Scientist: The starting design is an 87-residue minibinder against a DUF3072 domain-containing protein from Rhodobacterales.

The target is MQEEDPTDKILAFARHVGREGDAPETIARKRGWIDAAGRPTDEGHELLRSIEEQKAQDAVYRLDP

The binder starts as SPAAIIRKYLSPLQAITIIAKLQNTVEDVFEEEPKIAKLSPEEAAKALMKNKKMQKAIKKIEKKSPKAAYVQEQLLIMAVEKIKKKQ

Modelled complex:
């Protein structure tokens, strides 16, 4: 399996925007990106879409060696 | 609208990131000064811009994303709106 888990992507983003020492799961739940069971919400899926759009845009503009 | 103004300077992901980071500090200030939490998002944003803890948080964000300086008030309005929508 080469596909990254959507929940792991959300948790990585939560870690990025959270404070040092904040549990990423706590941040993601507070922001509404995952539900109580730890699965992505509709808002979490919108976040994932934005992340993937930015990655695709960066790949287009990546400089040659 | 605040969102429209923000989009003139920041990508969607940049805006989401910055708003999420600002929410952390807005929540702290609301706990410390509950009277600010009762204001409309627009008035709360203006009060937050005068708060020293909030000013420090904004300055850190501007170091990494200088264009955020053009839309400070709009970013705070959206951060307050997101906090109030969770109620």

How does it sit?

Colleague: Every structure and binding outcome here is computed, not measured. The binder lays its second helix along the target. Its L13, I16, T17, A20 and K21 cover a largely hydrophobic patch that includes target F13, V17, W33 and I51. Further along, binder Q23 rests against target R31, and N24 hydrogen-bonds to target V17, R19 and R31. Binder E27 forms salt bridges with target K30 and R31, as D28 does with R19.

Scientist: Does Q23D bring stronger predicted binding than the start?

Colleague: No, it weakens. Glutamine lies against target R31, while aspartate yields no reliable pose. Its charge might seem to suit arginine, but it may be too short to preserve that packing.

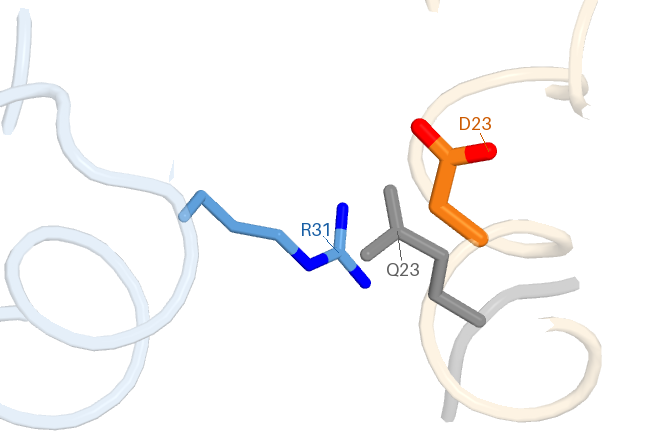
Q23D, with the old side chain gray, the new one orange and target R31 blue. The close-ups each come from a single predicted structure, whose polar contacts are dashed; the description keeps to bonds found in a majority of the models.

Scientist: Does K86N weaken or strengthen the modelled association?

Colleague: It strengthens it, and this mutant becomes the running best. In the binder's seventh helix, lysine only grazes target K30, R31 and G32. Asparagine hydrogen-bonds to the R31 backbone, and may also ease repulsion from that basic patch.

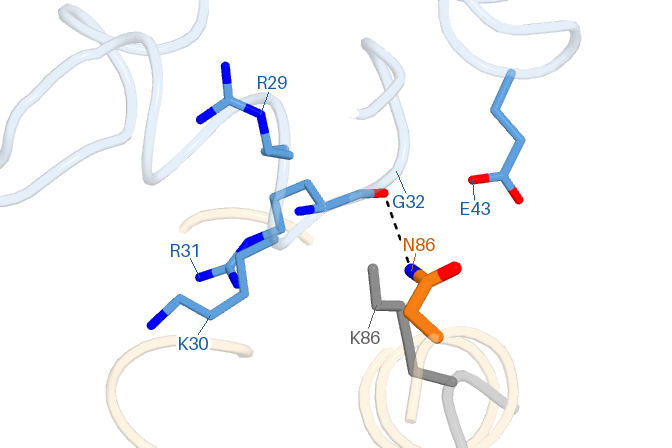
K86N beside target R29, K30, R31, G32 and E43.

Scientist: What's the predicted effect of T17W?

Colleague: Negative. Both side chains lean on target F13, and binder K21 even gains a hydrogen bond to the target's V17 backbone, so the contacts don't explain the loss.

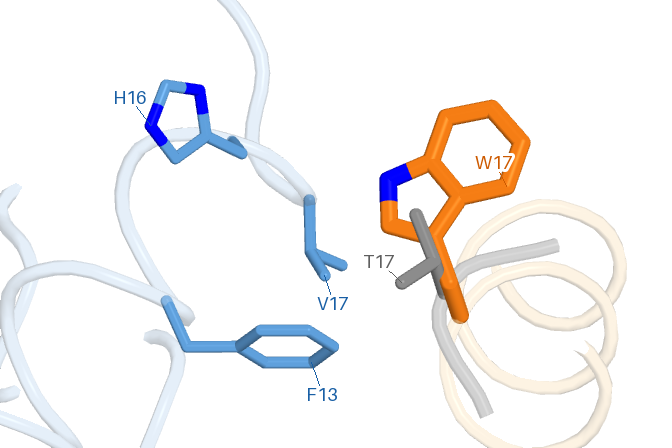
T17W with target F13, H16 and V17.

Scientist: Do A20H and N86K together improve predicted binding over the running best?

Colleague: No, it weakens greatly, with no dependable pose. Binder A20 nestles against target V17 and W33, where histidine may not fit. But the reversion also removes the asparagine that bonds to target R31, so the blame can't be cleanly divided.

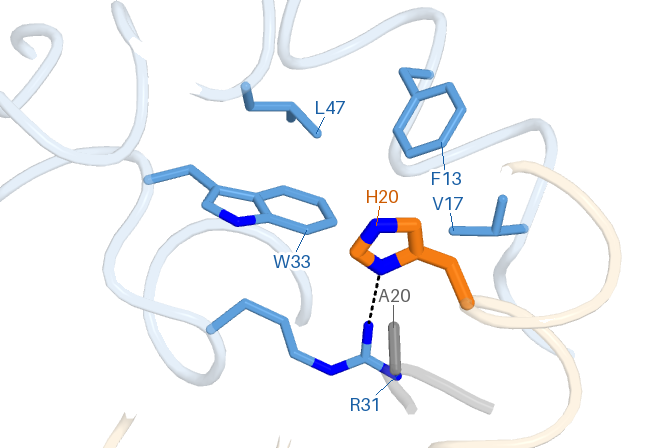
A20H among target F13, V17, R31, W33 and L47.

Scientist: Does D28S with K64R weaken or strengthen the computed association?

Colleague: It weakens it. Binder D28's salt bridge to target R19 disappears, along with K64's faint contact with target H16. The bridge seems the likelier cause, though this pair doesn't isolate it.

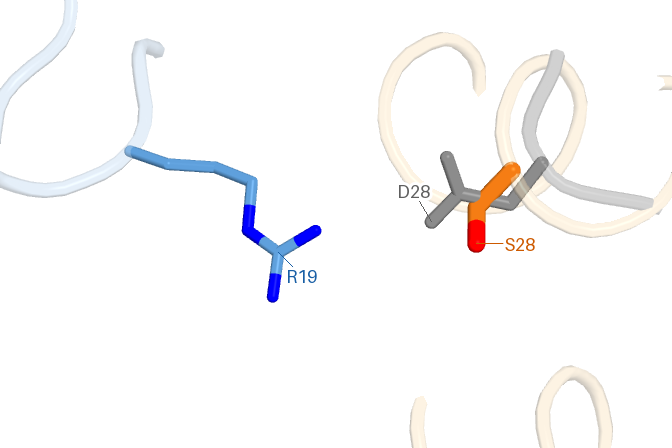
D28S beside target R19.

Scientist: What's the expected effect of D28Q on binding?

Colleague: Negative. Neutral glutamine merely brushes target R19, where aspartate forms a salt bridge. That suggests polarity alone can't replace the negative charge.

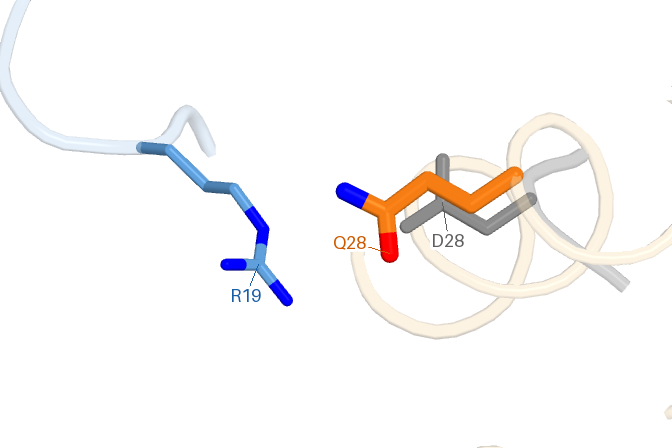
D28Q beside target R19.

Scientist: Does D28W with N86K bring stronger predicted binding?

Colleague: No, far weaker, and the binder has no convincing placement. The mutant gives up both the acid paired with target R19 and the amide bonded to the target's R31 backbone. Both losses probably contribute.

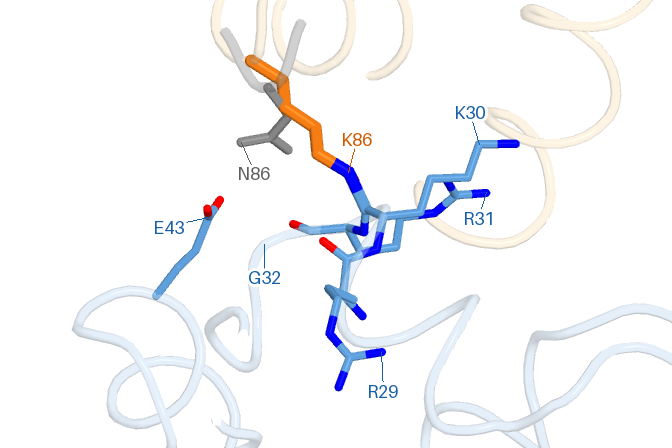
N86K near target R29, K30, R31, G32 and E43.

Scientist: Does A20L weaken or strengthen the modelled association?

Colleague: It weakens it sharply, leaving no trustworthy pose. Leucine is hydrophobic, like target V17 and W33, but alanine apparently fills what little room there is against them.

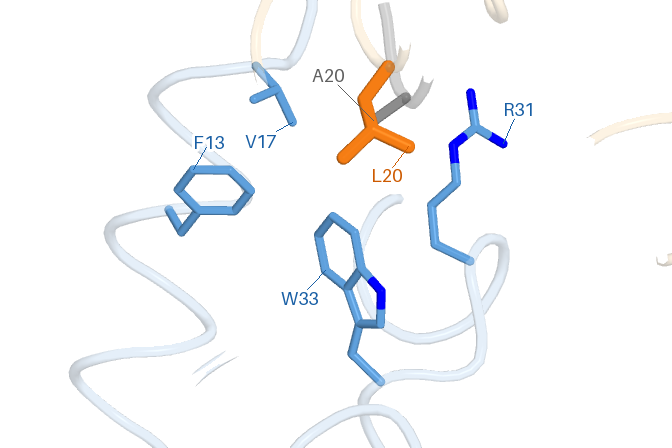
A20L among target F13, V17, R31 and W33.

Scientist: What's the predicted effect of K64E?

Colleague: Neutral, so the running best keeps K64. Lysine hardly reaches target H16, and glutamate makes no lasting contact. The position seems too peripheral for charge reversal to matter.

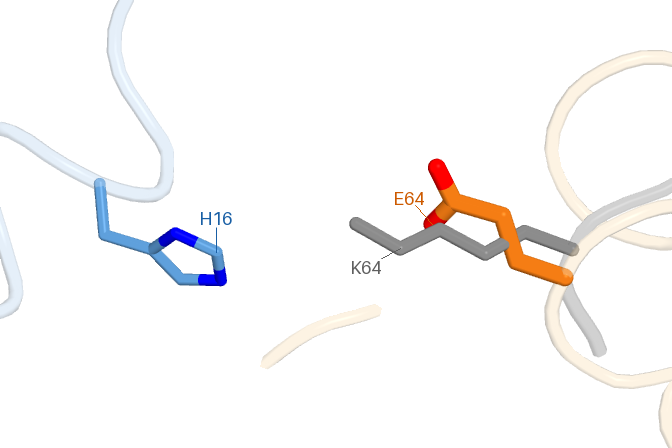
K64E near target H16.

Scientist: Is E27I expected to bind more strongly than the running best?

Colleague: No, much more weakly, and no reliable pose emerges. Glutamate pairs with both K30 and R31 of the target. Isoleucine can't form salt bridges, which presumably leaves those charges poorly compensated.

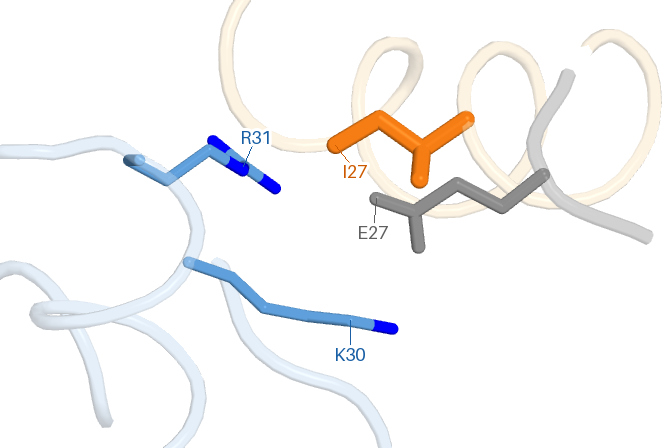
E27I with target K30 and R31.

Scientist: Does N24D with N86K weaken or strengthen the predicted association?

Colleague: It weakens it greatly. Binder D24 gains salt bridges to target R19 and R31, but its side chain can't donate asparagine's hydrogen bond to the target's V17 backbone. The reversion also loses the bond to R31's backbone. The new bridges apparently don't compensate, though the mutations' shares are uncertain.

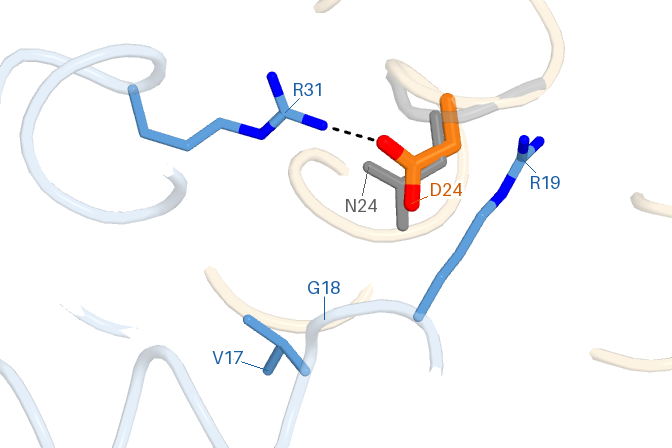
N24D beside target V17, G18, R19 and R31.

Scientist: What's the computed effect of N24S?

Colleague: Negative. Serine still touches target R19 and hydrogen-bonds to R31, but the bond to V17's backbone goes. It is probably too short to span both partners as asparagine does.

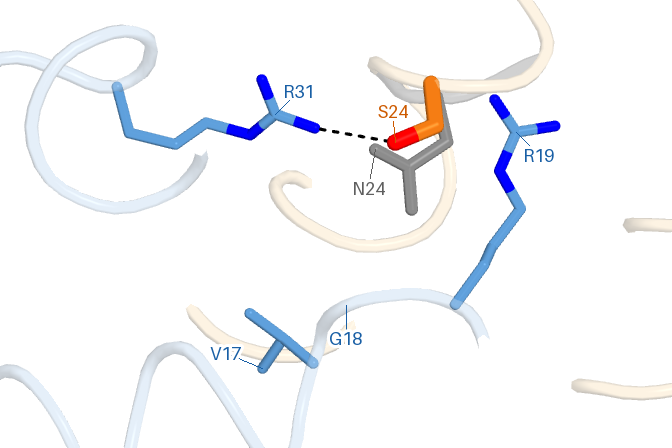
N24S beside target V17, G18, R19 and R31.

Scientist: Does E27D with K67I bring stronger predicted binding?

Colleague: Yes, and both mutations join the running best. Aspartate keeps glutamate's salt bridges to target K30 and R31, while position 67, in the binder's sixth helix, makes no consistent target contact before or after. The contacts don't show why the pair helps, or which mutation is responsible.

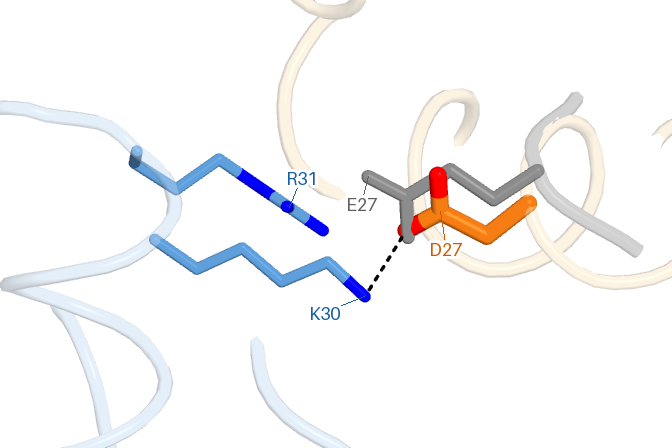
E27D with target K30 and R31.

Scientist: Does A20K weaken or strengthen the modelled association?

Colleague: It weakens it severely, with no credible pose. A long, charged side chain replaces the methyl against target V17 and W33. As with histidine and leucine, crowding is the likely problem.

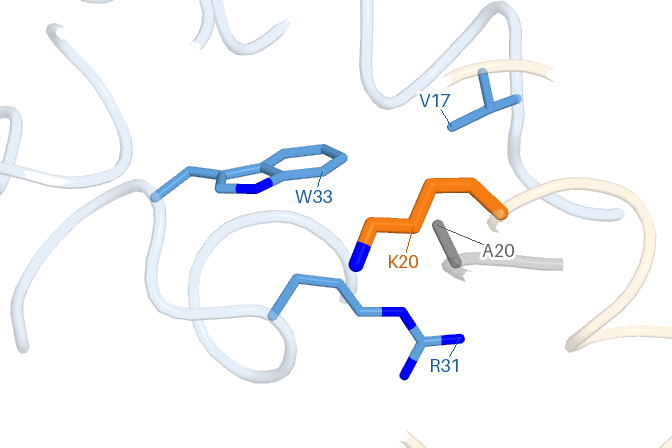
A20K among target V17, R31 and W33.

Scientist: What's the predicted effect of V26I?

Colleague: Positive, so it enters the running best. Neither side chain steadily touches the target, but binder Q23, on the same helix, gains a hydrogen bond to target R31. The extra carbon may adjust the binder's own packing and help indirectly.

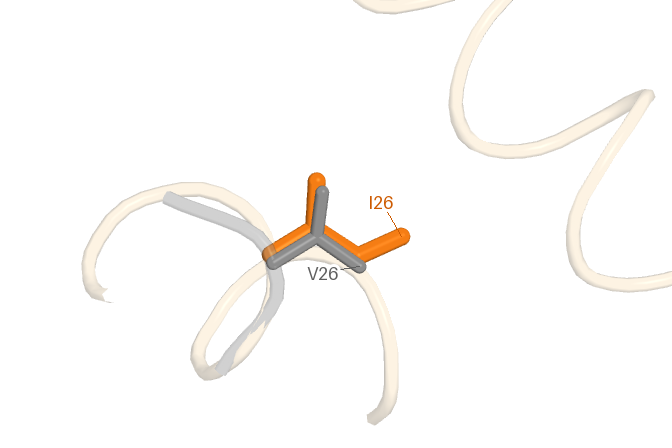
V26I in the binder, with no target residue near enough to draw.

Scientist: Does K82A bring stronger computed binding than the running best?

Colleague: No, far weaker. In the running best, this seventh-helix lysine forms a salt bridge with target E43. Alanine loses that contact, and binder Q23 loses a hydrogen bond to target R31, so the bridge may steady the wider interface.

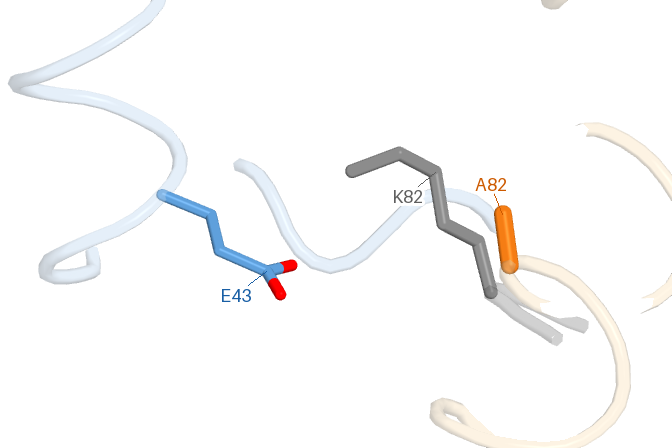
K82A beside target E43.

Scientist: Which design is best overall?

Colleague: The one carrying V26I, E27D, K67I and K86N. It is predicted to bind far better than the start, with a confidently modelled interface.

Its sequence is SPAAIIRKYLSPLQAITIIAKLQNTIDDVFEEEPKIAKLSPEEAAKALMKNKKMQKAIKKIEKKSPIAAYVQEQLLIMAVEKIKKNQ

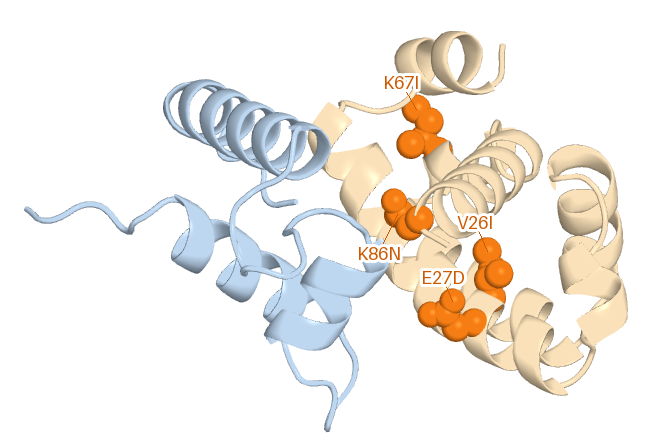
The whole final complex, with the target pale blue, the binder pale orange and side chains that differ from the start as orange spheres.

Scientist: So what does this target want from a binder?

Colleague: The predictions favor a helix that is hydrophobic at one end of its binding face and acidic at the other. Binder L13 and I16 cover the patch around target F13, and a small alanine at 20 fits against target V17 and W33. Amides suit the middle, where binder Q23 and N24 hydrogen-bond to target R31 and N24 also reaches the V17 backbone. Acids at binder 27 and 28 meet the target's K30, R31 and R19. From the seventh helix, lysine at 82 pairs with target E43, and asparagine at 86 bonds to the R31 backbone. Isoleucine at binder 26 seems to help without direct contact.

The predictions argue against enlarging binder position 20, putting tryptophan at 17, replacing the amides at 23, 24 or 86, or removing the charges at 27, 28 or 82. Even beside the target's arginines, adding an acid is no sure gain when it displaces a well-placed amide.